The starting design is a 94-residue minibinder that lays its third and fourth helices against the lactose/cellobiose-specific IIB subunit of a PTS system from Coriobacteriales.

Target sequence: MSSNTYQALVCCRAGVASSQMLKIKCDQVISEEGYPIETRTGTIADIDSFAGDLVITMSDLAEDLEAHAGVAHALGIRDIVNKQEIKDKLQSFLEAVGADQ

Starting design: SNELRRLYNRLLRALAAGDRKAALKVIEQFLEAVKREFGDKYAELYMDAKAMANIFRRSKKKADKGDEEGKEYARIAGKLFALVAKEFVQLADN

All structures and effects here are computed predictions, with no binding measurements behind them.

On helix 3, binder D48 sits against target residues A14 to S18, where a loop runs into a helix. Binder M52, I55, I76 and L80 surround target M21. Further out, binder R58 and E69 form salt bridges with target D79 and K83, respectively, while binder E72 hydrogen-bonds to target Q28 and binder Y73 to target K25. Each trial edits the best binder so far, the parent sequence, and is compared with it.

## Trial 1: L45K

Binder L45, on helix 3, has no stable contact with the target. With lysine there, predicted affinity increases, and L45K enters the parent sequence. The lysine only grazes target A14, while binder Y73 gains a hydrogen bond to target Q28, so the benefit may be indirect.

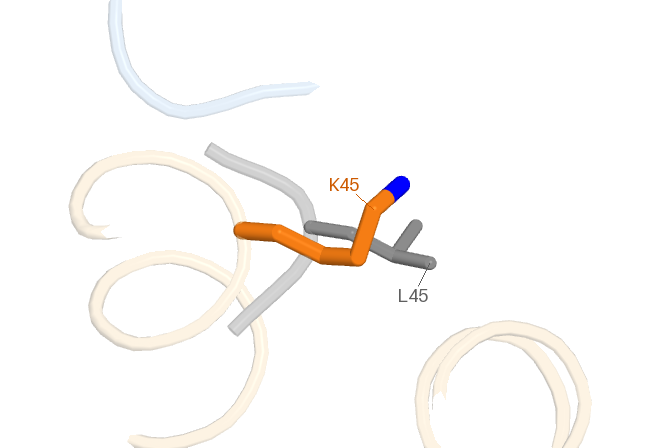
L45K, with the old side chain gray and the new one orange; target residues, blue in other close-ups, are too distant to appear. Dashes in these pictures mark polar contacts in a single prediction; the description keeps to bonds found in a majority of the models.

## Trial 2: E44G, M52V, E69D

Binder E44 brushes target R13 and A14, binder M52 rests on target A17, S18 and M21, and binder E69 pairs with target K83. Shortening all three brings a large predicted loss. No reliable pose emerges, perhaps because the side chains no longer reach their partners.

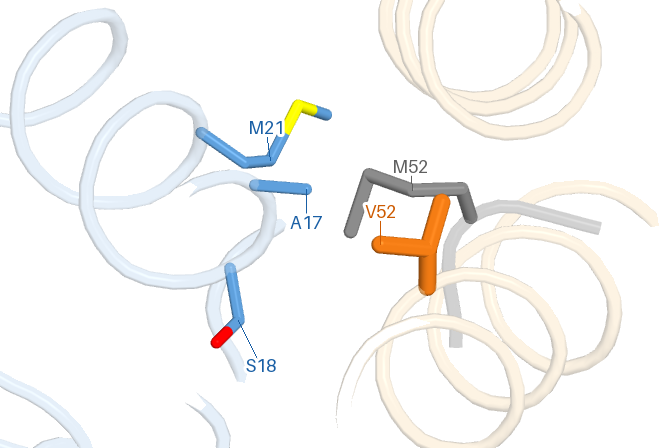
M52V beside target A17, S18 and M21.

## Trial 3: A51K, I55R, L80E

Binder A51 just reaches target S18. Binder I55 lies against target M21, I80 and V81, and binder L80 against target Q20 and M21. These edits are predicted to impair binding severely. The binder's placement becomes uncertain, plausibly because burying charges around target M21 is costly.

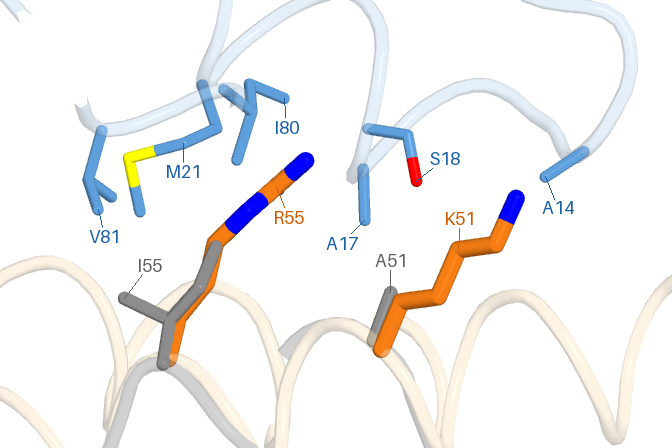
I55R and A51K, overlaid on the parent pose, with target A14, A17, S18, M21, I80 and V81.

## Trial 4: L80N

Asparagine replaces the helix 4 leucine that meets target Q20 and M21. Predicted affinity decreases sharply, and the complex loses its defined arrangement. A short, polar amide probably covers this patch poorly.

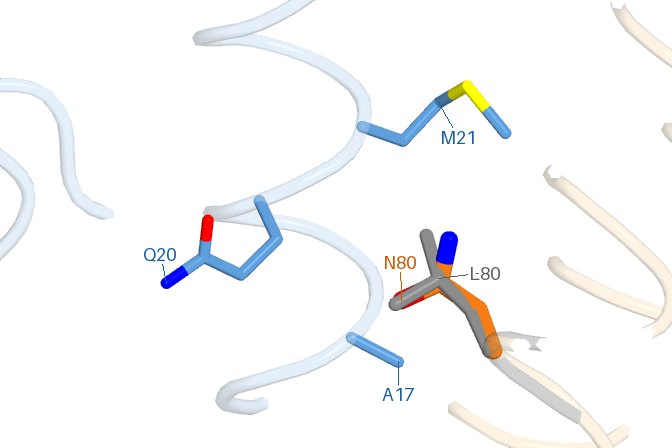
L80N, overlaid on the parent pose, with target A17, Q20 and M21.

## Trial 5: D48S, Y73E, I76M

Binder D48 hydrogen-bonds to the backbone of target V16, A17 and S18, and to the S18 side chain. Binder Y73 bonds to target K25 and Q28, and binder I76 contacts target M21 and I24. The result is a large predicted loss, with no dependable pose. Disrupting the aspartate's network is a likely contributor, though the edits cannot be separated.

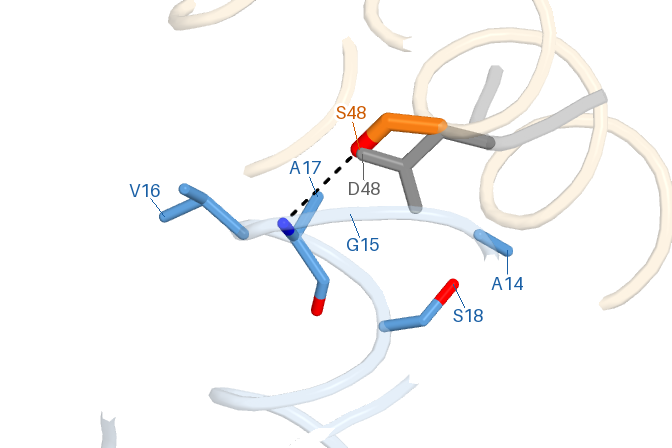
D48S beside target A14 through S18.

## Trial 6: E69Y

Tyrosine replaces the helix 4 glutamate that forms a salt bridge with target K83. This is predicted to impair binding greatly, leaving the binder without a clear placement. The ring's bulk or the change in charge may matter, but the contacts do not settle why the effect is so large.

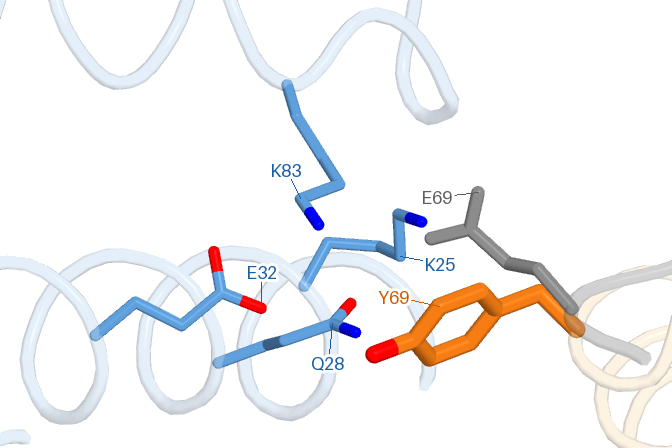
E69Y with target K25, Q28, E32 and K83.

## Trial 7: I55W, I76W

Both binder isoleucines flank target M21, the first also reaching target I80 and V81, the second target I24. With tryptophans in their place, predicted affinity decreases steeply. No convincing complex forms, suggesting that the pair of rings overfills the space.

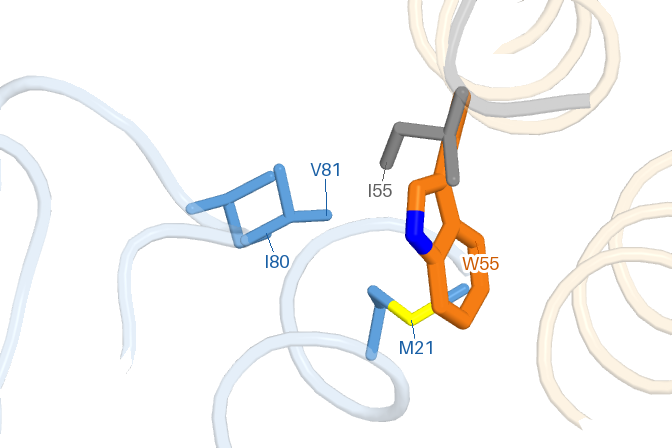
I55W, overlaid on the parent pose, with target M21, I80 and V81.

## Trial 8: L80V

The binder leucine against target Q20 and M21 becomes a smaller nonpolar residue. A large predicted loss follows, and the pose is uncertain. Hydrophobicity alone seems insufficient: valine has less reach than leucine and is less favorable in a helix.

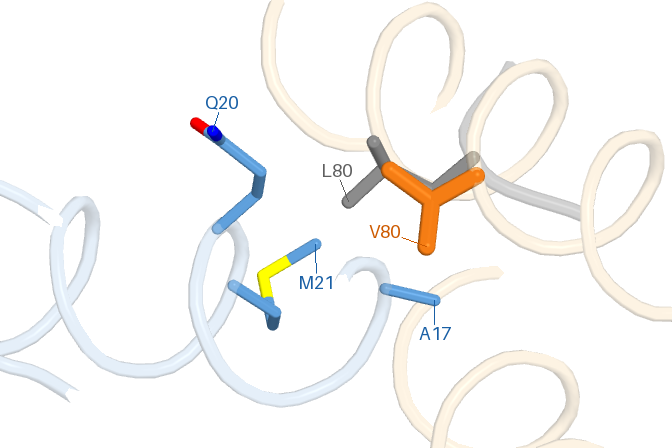
L80V beside target A17, Q20 and M21.

## Trial 9: D48N

The binder aspartate that bonds to the backbone of target V16 to S18 becomes its neutral amide. Predicted affinity decreases dramatically, with no trustworthy pose. Backbone NH groups at the start of a helix form a natural site for an anion, so the charge and paired acceptor oxygens probably matter more than shape alone.

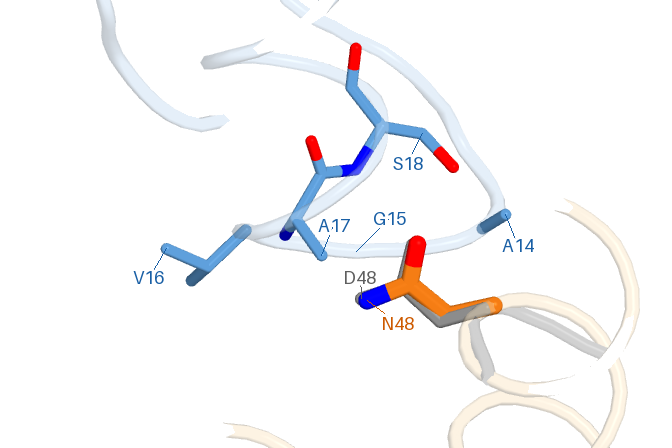
D48N, overlaid on the parent pose, with target A14 through S18.

## Trial 10: E44L, A51R

On helix 3, binder E44 lightly contacts target R13 and A14, as binder A51 does target S18. Together the edits give a predicted gain, and both join the parent sequence.

Binder L44 stays peripheral, while binder R51 lies against target S18 and hydrogen-bonds to it. Binder M47 now meets target A14, and binder Y73 meets target I24. These additions may outweigh the hydrogen bonds lost from binder E72 to target Q28 and from binder Y73 to target K25.

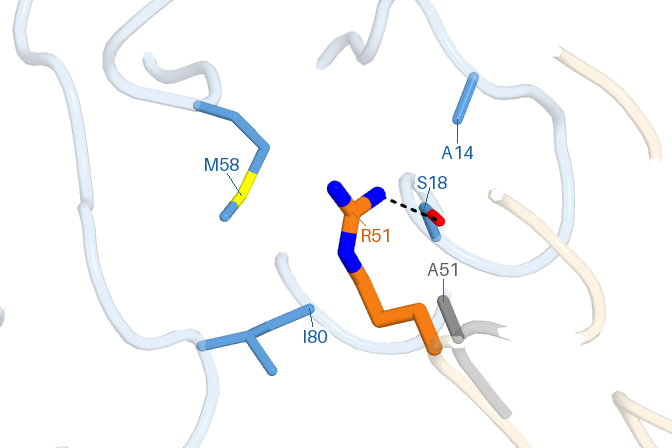
A51R with target A14, S18, M58 and I80.

## Trial 11: L44E, K45L

Both binder positions revert to their starting residues. The leucine skims target R13 and A14, and the lysine only A14. The reversal is predicted to impair binding strongly. Those light contacts persist, but binder R51 loses its hold on target S18, so these edge positions may act by positioning other side chains.

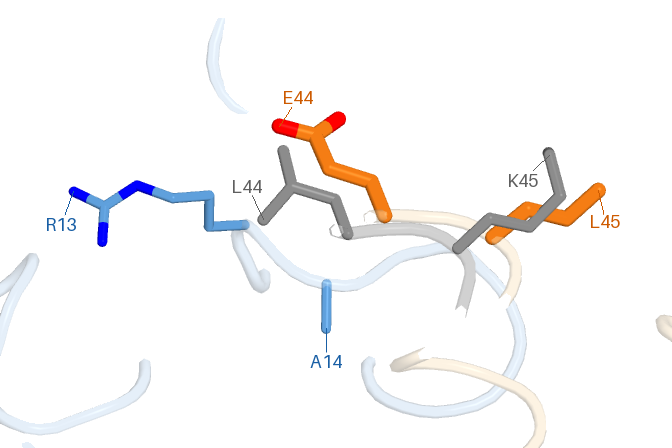
L44E and K45L near target R13 and A14.

## Trial 12: L44M, M52R

Binder L44 sits at the fringe by target R13 and A14, whereas binder M52 lies centrally on target A17, S18 and M21. The predicted loss is large, and the binder finds no settled position. Arginine's charge in a mostly nonpolar site is the likelier cause, though it is not tested alone.

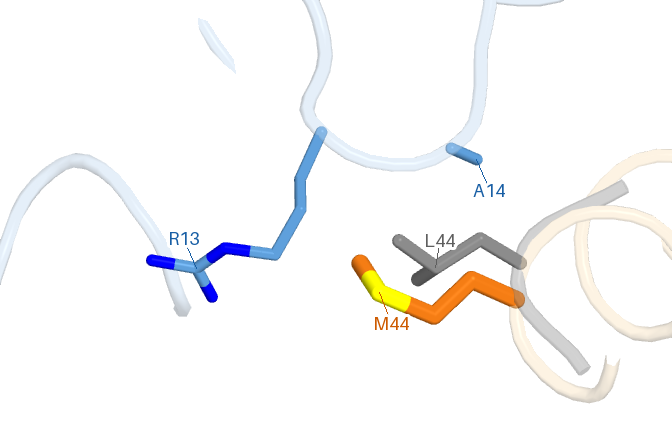
L44M, overlaid on the parent pose, with target R13 and A14.

## Trial 13: Y73W

Binder Y73 lies along target M21, I24, K25 and Q28, hydrogen-bonding to the last. With tryptophan, predicted affinity decreases. The new ring covers the same residues without the hydrogen bond, suggesting that a polar contact is worth more here than extra surface.

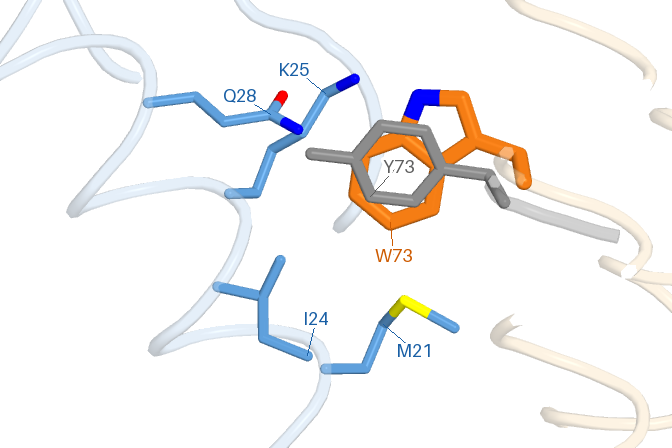
Y73W against target M21, I24, K25 and Q28.

## Trial 14: R51M, I55F, Y73A

Binder R51 bonds to target S18, binder I55 contacts target M21, I80 and V81, and binder Y73 spans the target helix from M21 to Q28. The combination produces a large predicted loss. Methionine still touches target S18 but makes no hydrogen bond, phenylalanine loses target I80, and alanine keeps no lasting contact. Any of these may contribute.

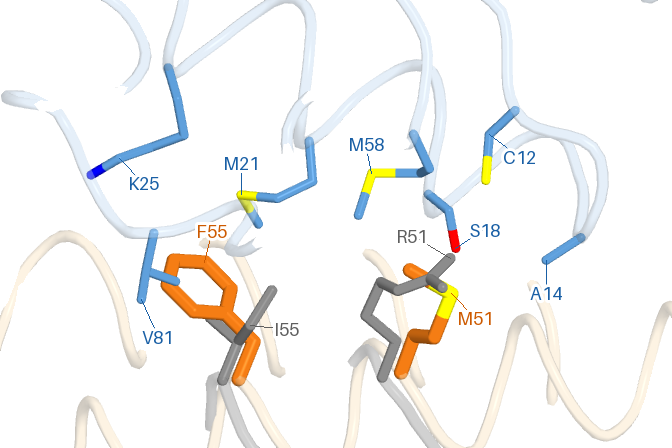
I55F and R51M with target C12, A14, S18, M21, K25, M58 and V81.

## Trial 15: R51I, Y73N, L83M

Binder R51 and Y73 hydrogen-bond to target S18 and Q28, respectively, while binder L83 on helix 4 makes no consistent contact. The edits are predicted to improve binding greatly, and all three pass into the parent sequence.

Binder I51 reaches M58 on a target strand, and binder M83 settles on target V16 and A17. Binder N73 hydrogen-bonds to target K25 and touches target V81. Binder E72 gains a salt bridge with target K25, while binder E69 loses its bridge to target K83. Broader nonpolar coverage may explain the gain, but no single edit can be credited.

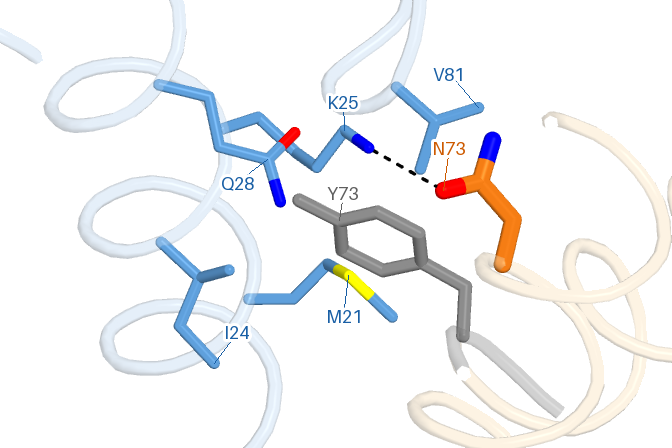
Y73N with target M21, I24, K25, Q28 and V81.

## Trial 16: M52H

Histidine replaces the binder methionine on target A17, S18 and M21. Predicted affinity is essentially unchanged, and the parent sequence keeps methionine. Histidine preserves those contacts and adds a hydrogen bond to the target A17 backbone, which may just offset the cost of burying a polar ring.

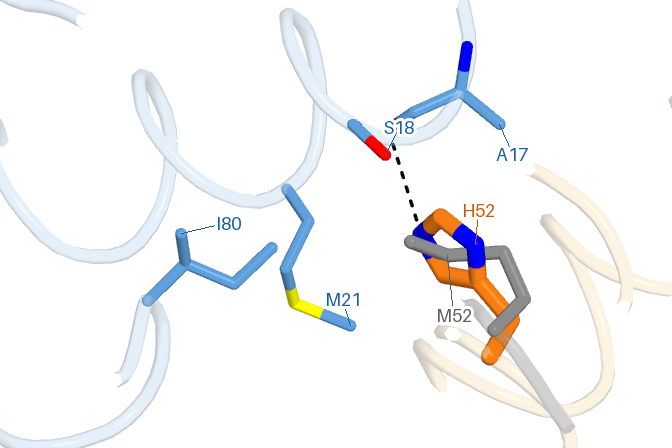
M52H with target A17, S18, M21 and I80.

## Trial 17: M47W, L80Y

Binder M47 rests on target A14, and binder L80 on target A17, Q20 and M21. Predicted binding stays about level, so neither edit is kept. Tryptophan adds target R13, tyrosine trades target M21 for I24, and binder N73 and A77 pick up target M21. These positions appear to have room for larger rings.

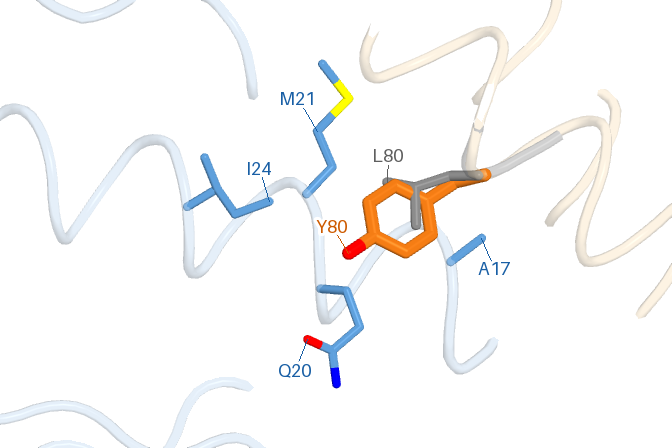
L80Y beside target A17, Q20, M21 and I24.

## Trial 18: D48M, I76Q

Binder D48 holds the backbone of target V16 to S18, and binder I76 leans on target M21 and I24. Predicted affinity decreases sharply, with no reliable docking. Both edits plausibly mismatch their sites: methionine cannot reproduce the carboxylate's bonds, and glutamine puts an amide against nonpolar side chains.

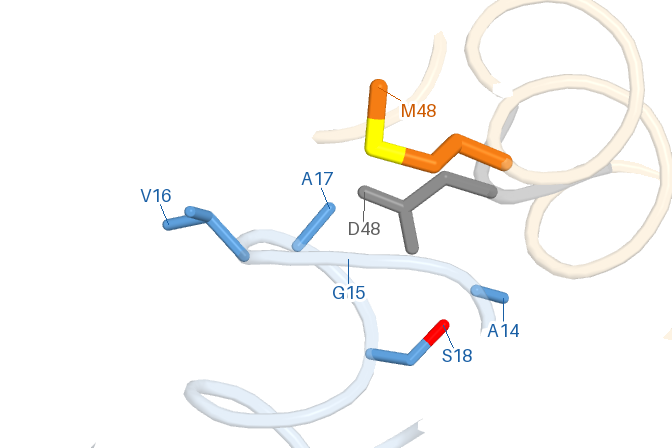
D48M beside target A14 through S18.

## Trial 19: K45Y, D48H, M52L

Binder K45 grazes target A14, binder D48 bonds to target V16 through S18, and binder M52 covers target A17, S18 and M21. A large predicted loss results.

Histidine bonds to target S18 and the A14 backbone but lacks the original backbone network. Leucine only brushes target A17, and tyrosine has no stable partner. Binder N73 gains target M21, but binder I51, E72 and M83 lose their respective links to target M58, K25 and V16, suggesting a wider loosening.

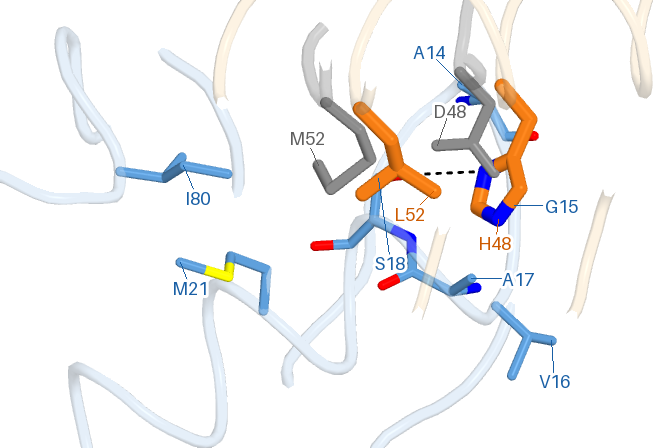
D48H and M52L with target A14 through S18, M21 and I80.

## The best design and what the target favors

The best design is the parent sequence from trial 15: SNELRRLYNRLLRALAAGDRKAALKVIEQFLEAVKREFGDKYALKYMDAKIMANIFRRSKKKADKGDEEGKENARIAGKLFAMVAKEFVQLADN

It differs from the start by E44L, L45K, A51I, Y73N and L83M, with a large predicted gain and a confidently modelled interface.

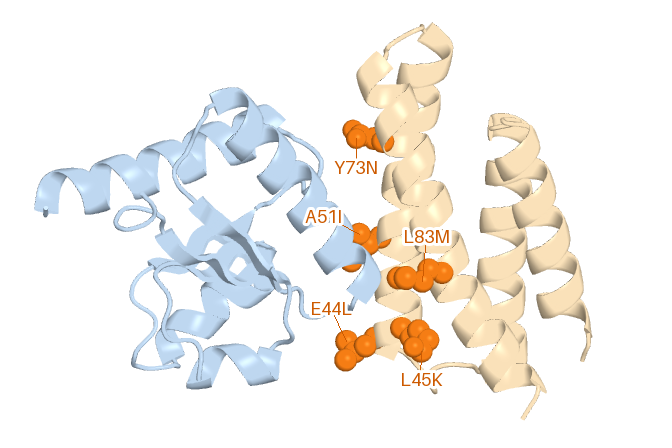
The final complex, with the target pale blue, the binder pale orange and side chains that differ from the start as orange spheres.

The predictions favor aspartate at binder position 48, facing the backbone of target V16 to S18. Every variant without it fares far worse, even with asparagine. Around target M21, they favor medium-sized nonpolar residues: binder M52, I55, I76 and L80. Histidine is tolerated at 52, as is tyrosine at 80 alongside M47W.

Beyond this core, the favored combination has nonpolar residues at binder 51 and 83, reaching target M58, V16 and A17, and a hydrogen-bonding asparagine at 73. It retains salt bridges from binder R58 to target D79 and from binder E72 to target K25. Binder L44 and K45 are preferred as a pair despite little direct contact.

The predictions argue against short side chains at binder 80, tyrosine at 69 and tryptophan at 73. On the weaker evidence of combined edits, they also disfavor new charges or paired tryptophans around target M21.